The surface of the recombinase covered by this binder ran from a tryptophan-bearing loop, across strands lined with methionine and proline, to helices where hydrophobic side chains lay among charged ones. A helical minibinder of 73 residues was set against it. All structures and binding outcomes described here were computed, and none was measured in an experiment.

Target sequence: MNAIDEFKQRYEAVVMSHEFIIPPTDDGWFGFVSGMTDIREGSNDTLKVVVTVSQGNGKWGMARLWRSWMKITADYMASNGAKMPLMTREDCSWYGSRPFNEKDAHELFTAQWLGVDENGNRLSWKKSEGENVADKGQRFIAMMRHQDWCIEKGIALPKPRNSELHELEQSQNM

Starting binder: SEIKELIRLLRSGELSQEEAKKVVKKLKKAFKKLAKENPENPEEIASQFIRVAVPFLFGRDNVIEAMAFLSDI

Here is the predicted structure of the unmutated complex.
Amino acid sequence: MNAIDEFKQRYEAVVMSHEFIIPPTDDGWFGFVSGMTDIREGSNDTLKVVVTVSQGNGKWGMARLWRSWMKITADYMASNGAKMPLMTREDCSWYGSRPFNEKDAHELFTAQWLGVDENGNRLSWKKSEGENVADKGQRFIAMMRHQDWCIEKGIALPKPRNSELHELEQSQNM
Amino acid sequence: SEIKELIRLLRSGELSQEEAKKVVKKLKKAFKKLAKENPENPEEIASQFIRVAVPFLFGRDNVIEAMAFLSDI
């Protein structure tokens, strides 16, 4: 069994995982209790609960989730022999290659799904990456297209319930 | 510039796959010329070429095939 097949099996187990962000308020606590009750009633298994301290608002923005997807995607690409061609420093000839990595996946698949402009520049996922930030709709569509591509390849991608992507998916059913 | 014009052609949506391959070959040569003019960043320039070219080869769903083609030319 290769690493991709092992990942797919683990992904199915992780997809059954649930995550709650519990603000320090009564409403936050009651929301967790309600959600946990639903999980308990829908499960015949012993449940494990892990509690950690959350940072910031605790929600996975699309850019953060995208980066985690790029790690998984890059591992898949590299295990299938993908390599980045190189140029020599001496005469700038195309020569040699190096293994595909996470930064390559980010750049390549961002360009693939968000596109490039007339100057070869791609849109950014957030302001810290660049000034020309893709709007929320563009980012949503790009992530859905990447998910579809990964499904076709058998690559399992996590989609936490407390993510902006998950919320946008739910609103599209309205 | 030559790179801008070649990108404009690719973005037109008017090219067959064979025509797009020919434009990408010209684009590769143009990026080599760009690297000679900016020799301190050849790896970044190679990366720019790849991410500009891949979306226009073999449809957007065939990234692995596009990477293989770019490695062969």

Each candidate was compared with the parent sequence, the best design up to that point. All mutations were in the binder.

The first candidate, p.Ala46Phe/p.Val54Glu, altered helix 3, where Ala46 lay against target Met87 and Trp94, and Val54 against target Leu108. The model expected binding to fall steeply and found no reliable pose. Crowding by the phenyl ring or a carboxylate beside leucine could each have been responsible.

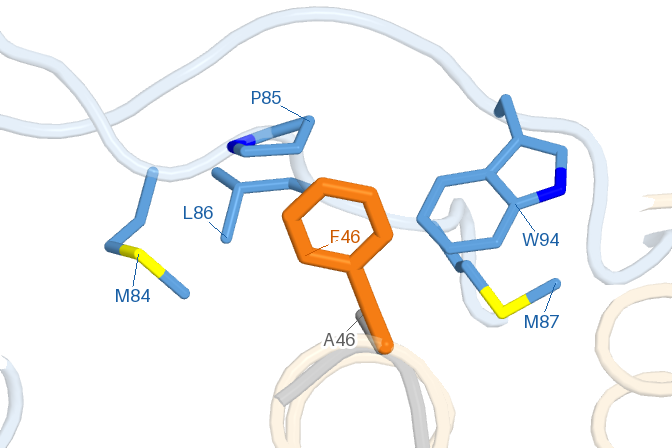
The p.Ala46Phe site, overlaid on the parent pose near target Met87 and Trp94, with the old side chain gray, the new one orange and target residues blue. Each close-up shows one of several predicted models, with close polar atoms joined by dashes; a bond that most other predictions lack is treated as absent in the text.

In p.Ala35Trp/p.Phe49Ile, the original alanine of helix 2 touched target Met87 and Cys92, and the phenylalanine of helix 3 met target Trp94. Predicted affinity dropped sharply, and the binder could not be placed with confidence. An indole may have been too large for the alanine's space, although its effect was not isolated.

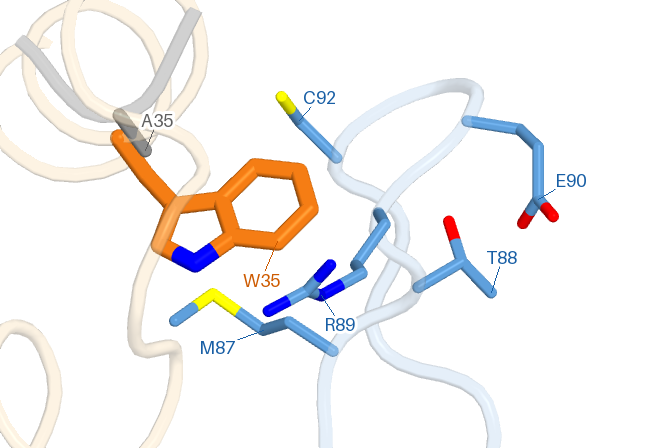
The p.Ala35Trp site with target Met87, Arg89 and Cys92.

The candidate p.Ile7Val/p.Glu43His/p.Ile64Val changed an isoleucine touching target Glu118, a glutamate salt-bridged to target Arg98, and an isoleucine resting on target Tyr76 and Met77. Together these mutations disfavored binding in the model, leaving the pose uncertain. Histidine could not supply the negative charge, and the shorter valines may have loosened the fit.

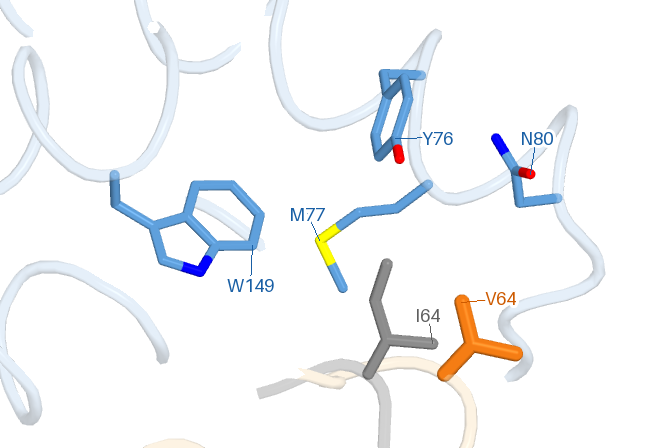
The p.Ile64Val site with target Tyr76, Met77 and Asn80.

The mutation p.Phe31Trp enlarged a helix 2 residue that only grazed target Met87 and Trp94. Binding was expected to weaken. The tryptophan found no lasting partner, and although binder Val63 gained target Trp149, binder Ala35 lost target Met87 and binder Ala46 lost target Trp94. The larger ring perhaps disturbed the seating of its neighbors.

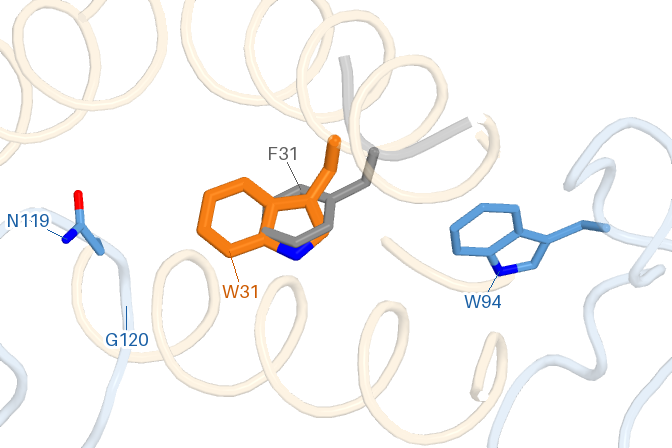
The p.Phe31Trp site with target Trp94, Asn119 and Gly120.

Basic residues were replaced in p.Lys28Met/p.Arg51Gln/p.Arg60Pro. Lys28 lay against target Trp94 and hydrogen-bonded to it through its own backbone. Arg51 formed a salt bridge with target Glu107 and touched target Ala111, while the loop residue Arg60 hydrogen-bonded to target Gln112 and touched target Trp113. Computed affinity fell a long way, and no credible pose emerged. Lost positive charge or a proline-constrained loop might have explained it.

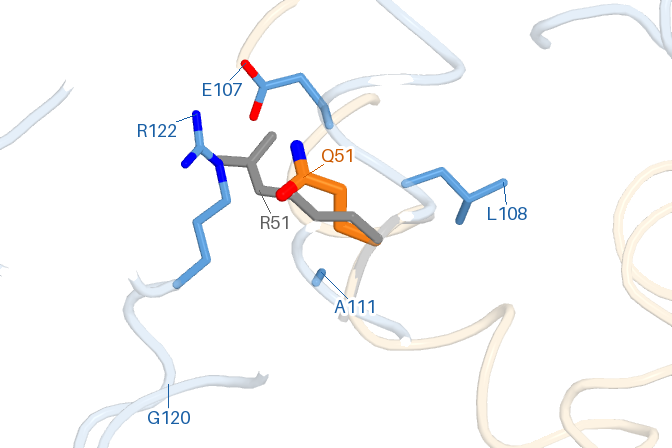
The p.Arg51Gln site with target Glu107, Ala111 and Arg122.

The candidate p.Lys32His/p.Glu43Trp/p.Arg51Asn altered a lysine lying on target Met87 and Cys92, along with the salt-bridge partners of target Arg98 and Glu107. The combination was predicted to disfavor binding strongly, with no settled pose. Neither ion pair could have survived, but the new rings may also have fitted poorly.

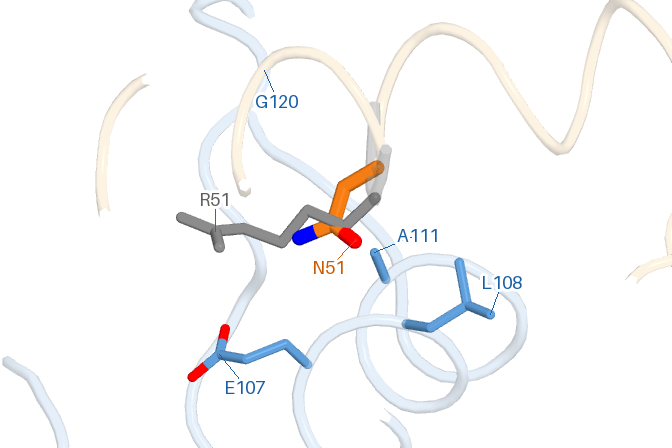
The p.Arg51Asn site with target Glu107, Leu108 and Ala111.

In p.Val54Thr/p.Asp61Met/p.Val63Ser, both original valines touched target Leu108, Val63 also reached target Phe109, and the backbone of Asp61 hydrogen-bonded to target Trp149. The model expected much weaker binding and could not position the binder reliably. Hydroxyl groups plausibly suited this nonpolar patch badly, since burying them carries a desolvation cost.

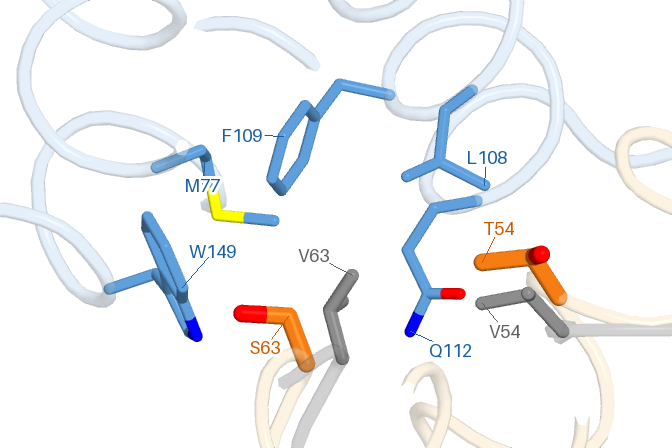
The p.Val63Ser and p.Val54Thr sites, overlaid on the parent pose near target Leu108 and Phe109.

On its own, p.Arg51His replaced the arginine that paired with target Glu107 and sat near the like-charged target Arg122. Predicted affinity stayed about where it was, and the parent sequence was retained. Histidine touched target Glu107 and Leu108 without a salt bridge, while binder Ile7 lost target Glu118 and binder Arg11 lost its hydrogen bond to target Val116. The ion pair thus seemed dispensable, perhaps because relief from repulsion offset its loss.

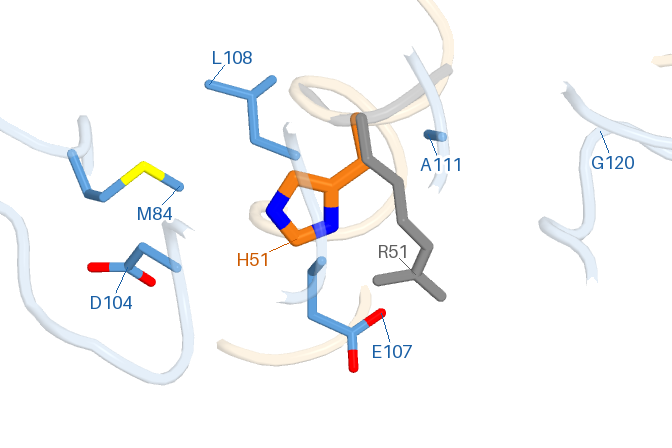
The p.Arg51His site with target Glu107, Leu108 and Ala111.

The mutation p.Lys28Glu reversed the charge of the helix 2 residue lying along target Trp94. It heavily disfavored computed binding, and no dependable pose remained. Because the original hydrogen bond came from the backbone, the side chain probably mattered in another way: a long, cationic lysine generally suits an indole face better than a carboxylate does.

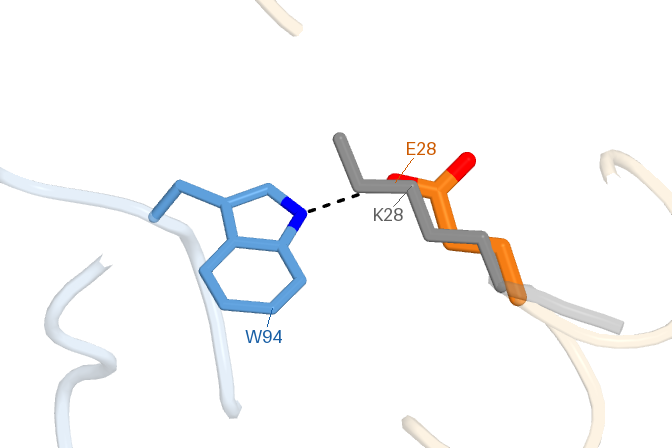
The p.Lys28Glu site with target Trp94.

With p.Ala46Leu/p.Ile64Arg, the changes fell on the alanine beside target Met87 and Trp94 and the helix 4 isoleucine on target Tyr76 and Met77. Binding was expected to decline steeply, and the pose was unresolved. Leucine, like phenylalanine earlier, may have overfilled position 46, though arginine on a hydrophobic patch was an equally plausible cause.

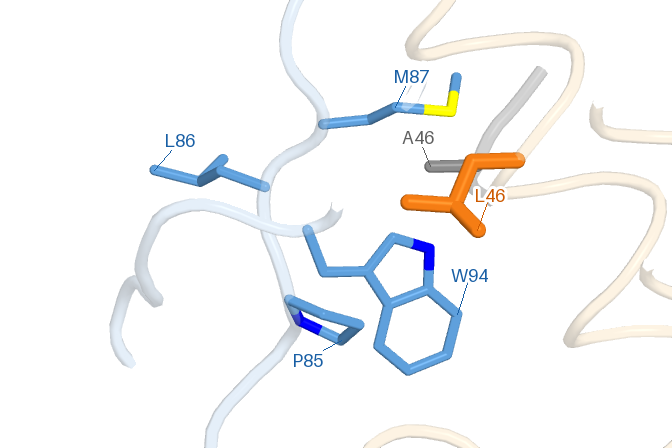
The p.Ala46Leu site with target Pro85, Met87 and Trp94.

The candidate p.Arg11Asn/p.Lys28Tyr/p.Pro55Ala replaced an arginine hydrogen-bonded to the backbone of target Val116, the lysine on target Trp94, and a loop proline touching target Gln112. Modelled affinity was far lower, with no trustworthy placement. The result was consistent with a preference for lysine at 28, but shorter reach at 11 or a looser loop could have contributed.

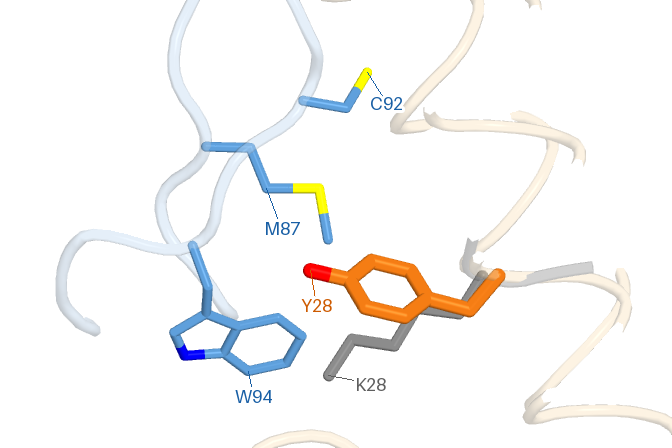
The p.Lys28Tyr site with target Met87, Cys92 and Trp94.

Near the start of helix 4, p.Val63Pro changed the valine that touched target Leu108 and Phe109. This mutation favored binding in the model, and the candidate became the parent sequence. Proline contacted target Met77, Phe109 and Trp149, while binder Ile64 gained target Asn80 and binder Met67 gained target Met84. Proline is well tolerated in a helix's first turn, and its nonpolar ring probably seated this helix more snugly among the aromatic residues.

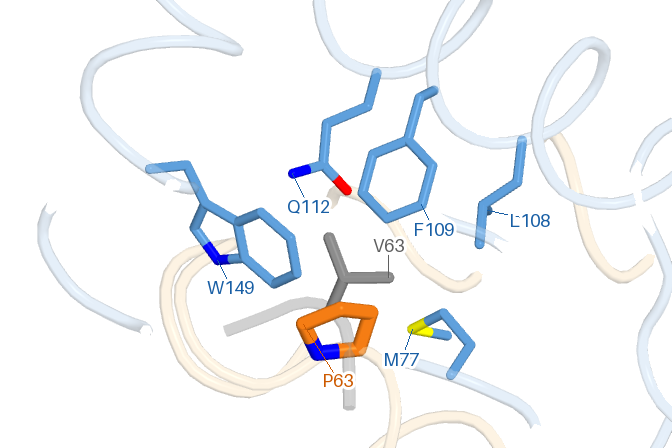
The p.Val63Pro site with target Met77, Phe109 and Trp149.

In p.Pro42Glu/p.Arg60Tyr, the original proline near the start of helix 3 touched target Met87 and Arg89, and the arginine hydrogen-bonded to target Gln112. The model expected a large fall in binding and offered no firm pose. Glutamate may have lacked proline's compact fit, or tyrosine may have disrupted the loop's polar contacts.

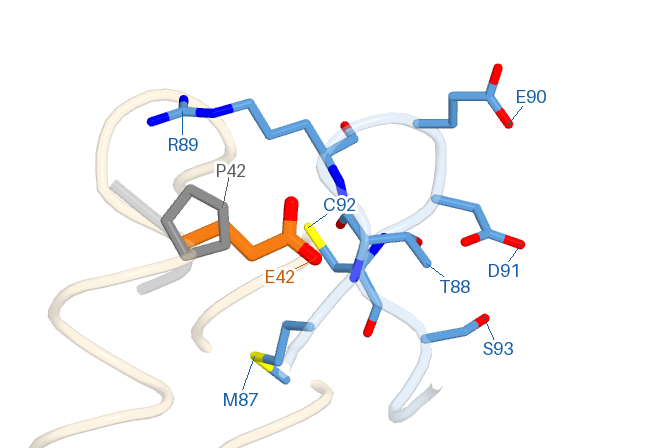
The p.Pro42Glu site, overlaid on the parent pose near target Met87 and Arg89.

The candidate p.Lys4Ala/p.Ala35Pro/p.Pro39Asp changed a lysine that brushed target Glu118 and Asn119, the alanine on target Met87 and Cys92, and a loop proline that skimmed target Cys92. Predicted affinity fell sharply, and the binding position became uncertain. Proline late in helix 2 would have interrupted backbone hydrogen bonding, a likely but unproven cause.

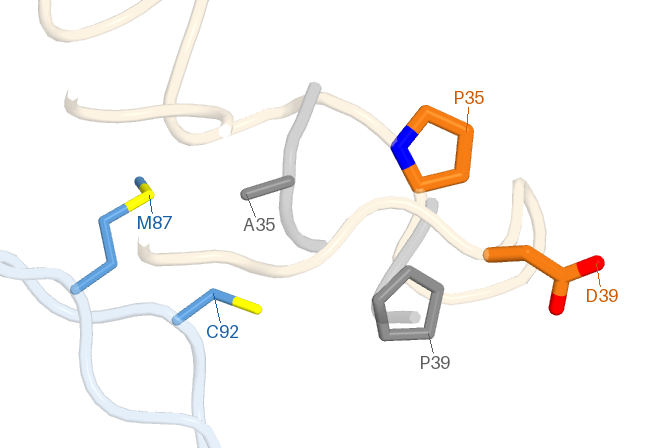
The p.Ala35Pro and p.Pro39Asp sites with target Met87 and Cys92.

In p.Lys32Gln/p.Phe49Leu/p.Ser71Asn, the lysine had rested on target Met87 and Cys92, the phenylalanine on target Trp94, and the helix 4 serine had scarcely reached target Lys83 and Pro85. The combination strongly favored predicted binding and became the parent sequence. Gln32 kept the lysine's partners and added target Ser93 and Trp94, Leu49 retained target Trp94, and Asn71 touched target Pro85 and hydrogen-bonded to the backbone of target Lys83.

Elsewhere, binder Ile45 reached target Trp94 and binder Arg51 bonded to the backbone of target Gly120, although binder Ile50 lost target Pro85 and binder Arg60 lost part of its hold on target Gln112. Closer enclosure of the tryptophan and the amide's longer reach at 71 may both have helped, but no single mutation could be credited.

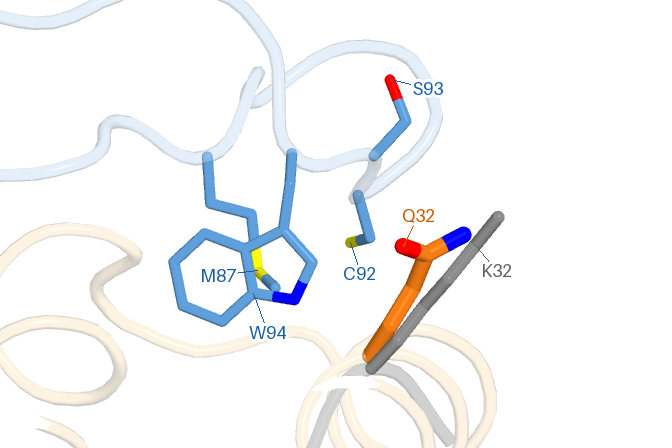
The p.Lys32Gln site with target Met87, Cys92, Ser93 and Trp94.

The conservative pair p.Arg11Lys/p.Ile50Val altered a helix 1 arginine that lay along target Val116, Asp117 and Glu118, and a helix 3 isoleucine touching target Met84 and Asp104. Binding was expected to rise, and both mutations were carried forward. Lys11 contacted only target Val116, preserving the hydrogen bond to its backbone, while Val50 met target Met84, Pro85 and Leu108. Binder Ala46 gained target Pro85 and binder Arg60 regained its side contact with target Gln112, though binder Gln32 lost target Ser93 and binder Asp61 neared the like-charged target Glu152. The smaller valine possibly let helix 3 settle closer, but the lysine's share was unknown.

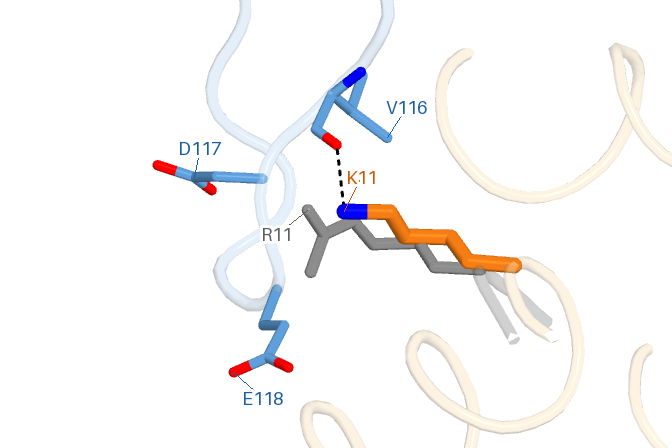
The p.Arg11Lys site with target Val116, Asp117 and Glu118.

The candidate p.Ile7Ala/p.Ser47Lys/p.Asp61Phe changed the isoleucine on target Glu118, a serine at the fringe of target Met84 and Glu107, and the loop aspartate, now salt-bridged to target Lys153 and hydrogen-bonded through its backbone to target Trp149 and Lys153. Computed affinity dropped greatly, and the pose shifted. Ala7 and Phe61 had no stable partners, and Lys47 sat near the like-charged target Lys103. Some nonpolar contacts appeared, including binder Phe58 with target Phe109, but the hydrogen bonds to target Val116 and Trp94 disappeared. Lost anchors and added repulsion probably acted together.

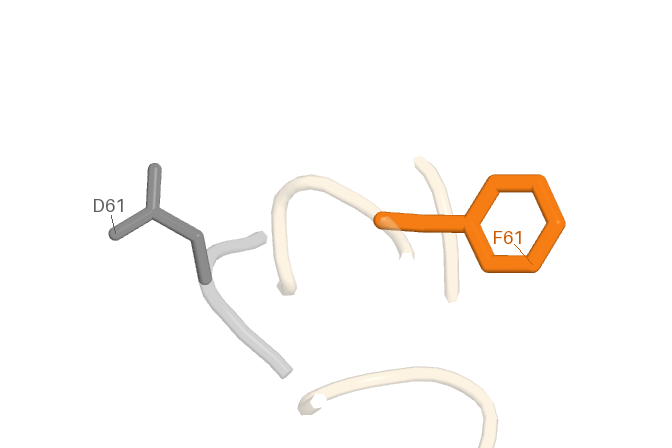
The p.Asp61Phe site, with the parent binder overlaid on the new pose and no target residue close enough to be drawn.

The best design therefore carried p.Arg11Lys/p.Lys32Gln/p.Phe49Leu/p.Ile50Val/p.Val63Pro/p.Ser71Asn. It was predicted to bind far better than the starting binder, with a confidently modelled interface.

Final binder: SEIKELIRLLKSGELSQEEAKKVVKKLKKAFQKLAKENPENPEEIASQLVRVAVPFLFGRDNPIEAMAFLNDI

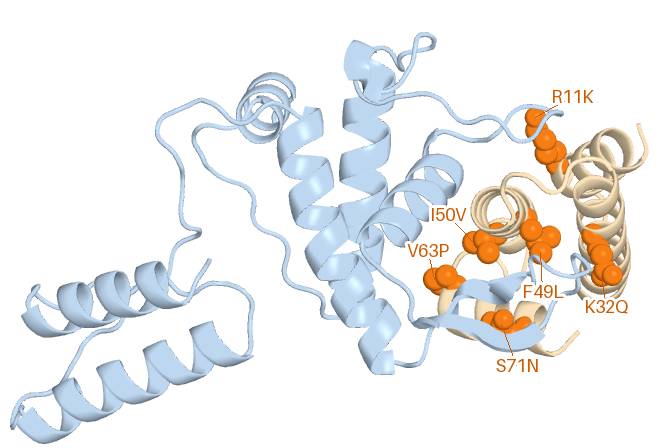
The whole final complex, with the target pale blue, the binder pale orange and side chains that differ from the start shown as orange spheres.

Overall, the predictions favored a close fit around target Met87 and Trp94, supplied by binder Lys28, Gln32, Ile45 and Leu49, with small alanines at 35 and 46. The hydrophobic stretch formed by target Tyr76, Met77, Met84, Phe109, Leu108 and Trp149 was best served by nonpolar side chains: binder Val50, Val54, Pro63, Ile64 and Met67. Around these, the favored design placed binder Lys11 and Asn71 against the target backbone at Val116 and Lys83, binder Arg60 at target Gln112, and binder Glu43 and Asp61 opposite target Arg98 and Lys153. Binder position 51 tolerated histidine in place of arginine.

The clearest changes to avoid were glutamate at binder position 28 and tryptophan at 31, each tested alone. On the weaker evidence of combined mutations, the predictions also argued against bulk at 35 or 46, proline at 35, polar or charged groups at 54, 63 or 64, and removal of the acidic side chains at 43 and 61.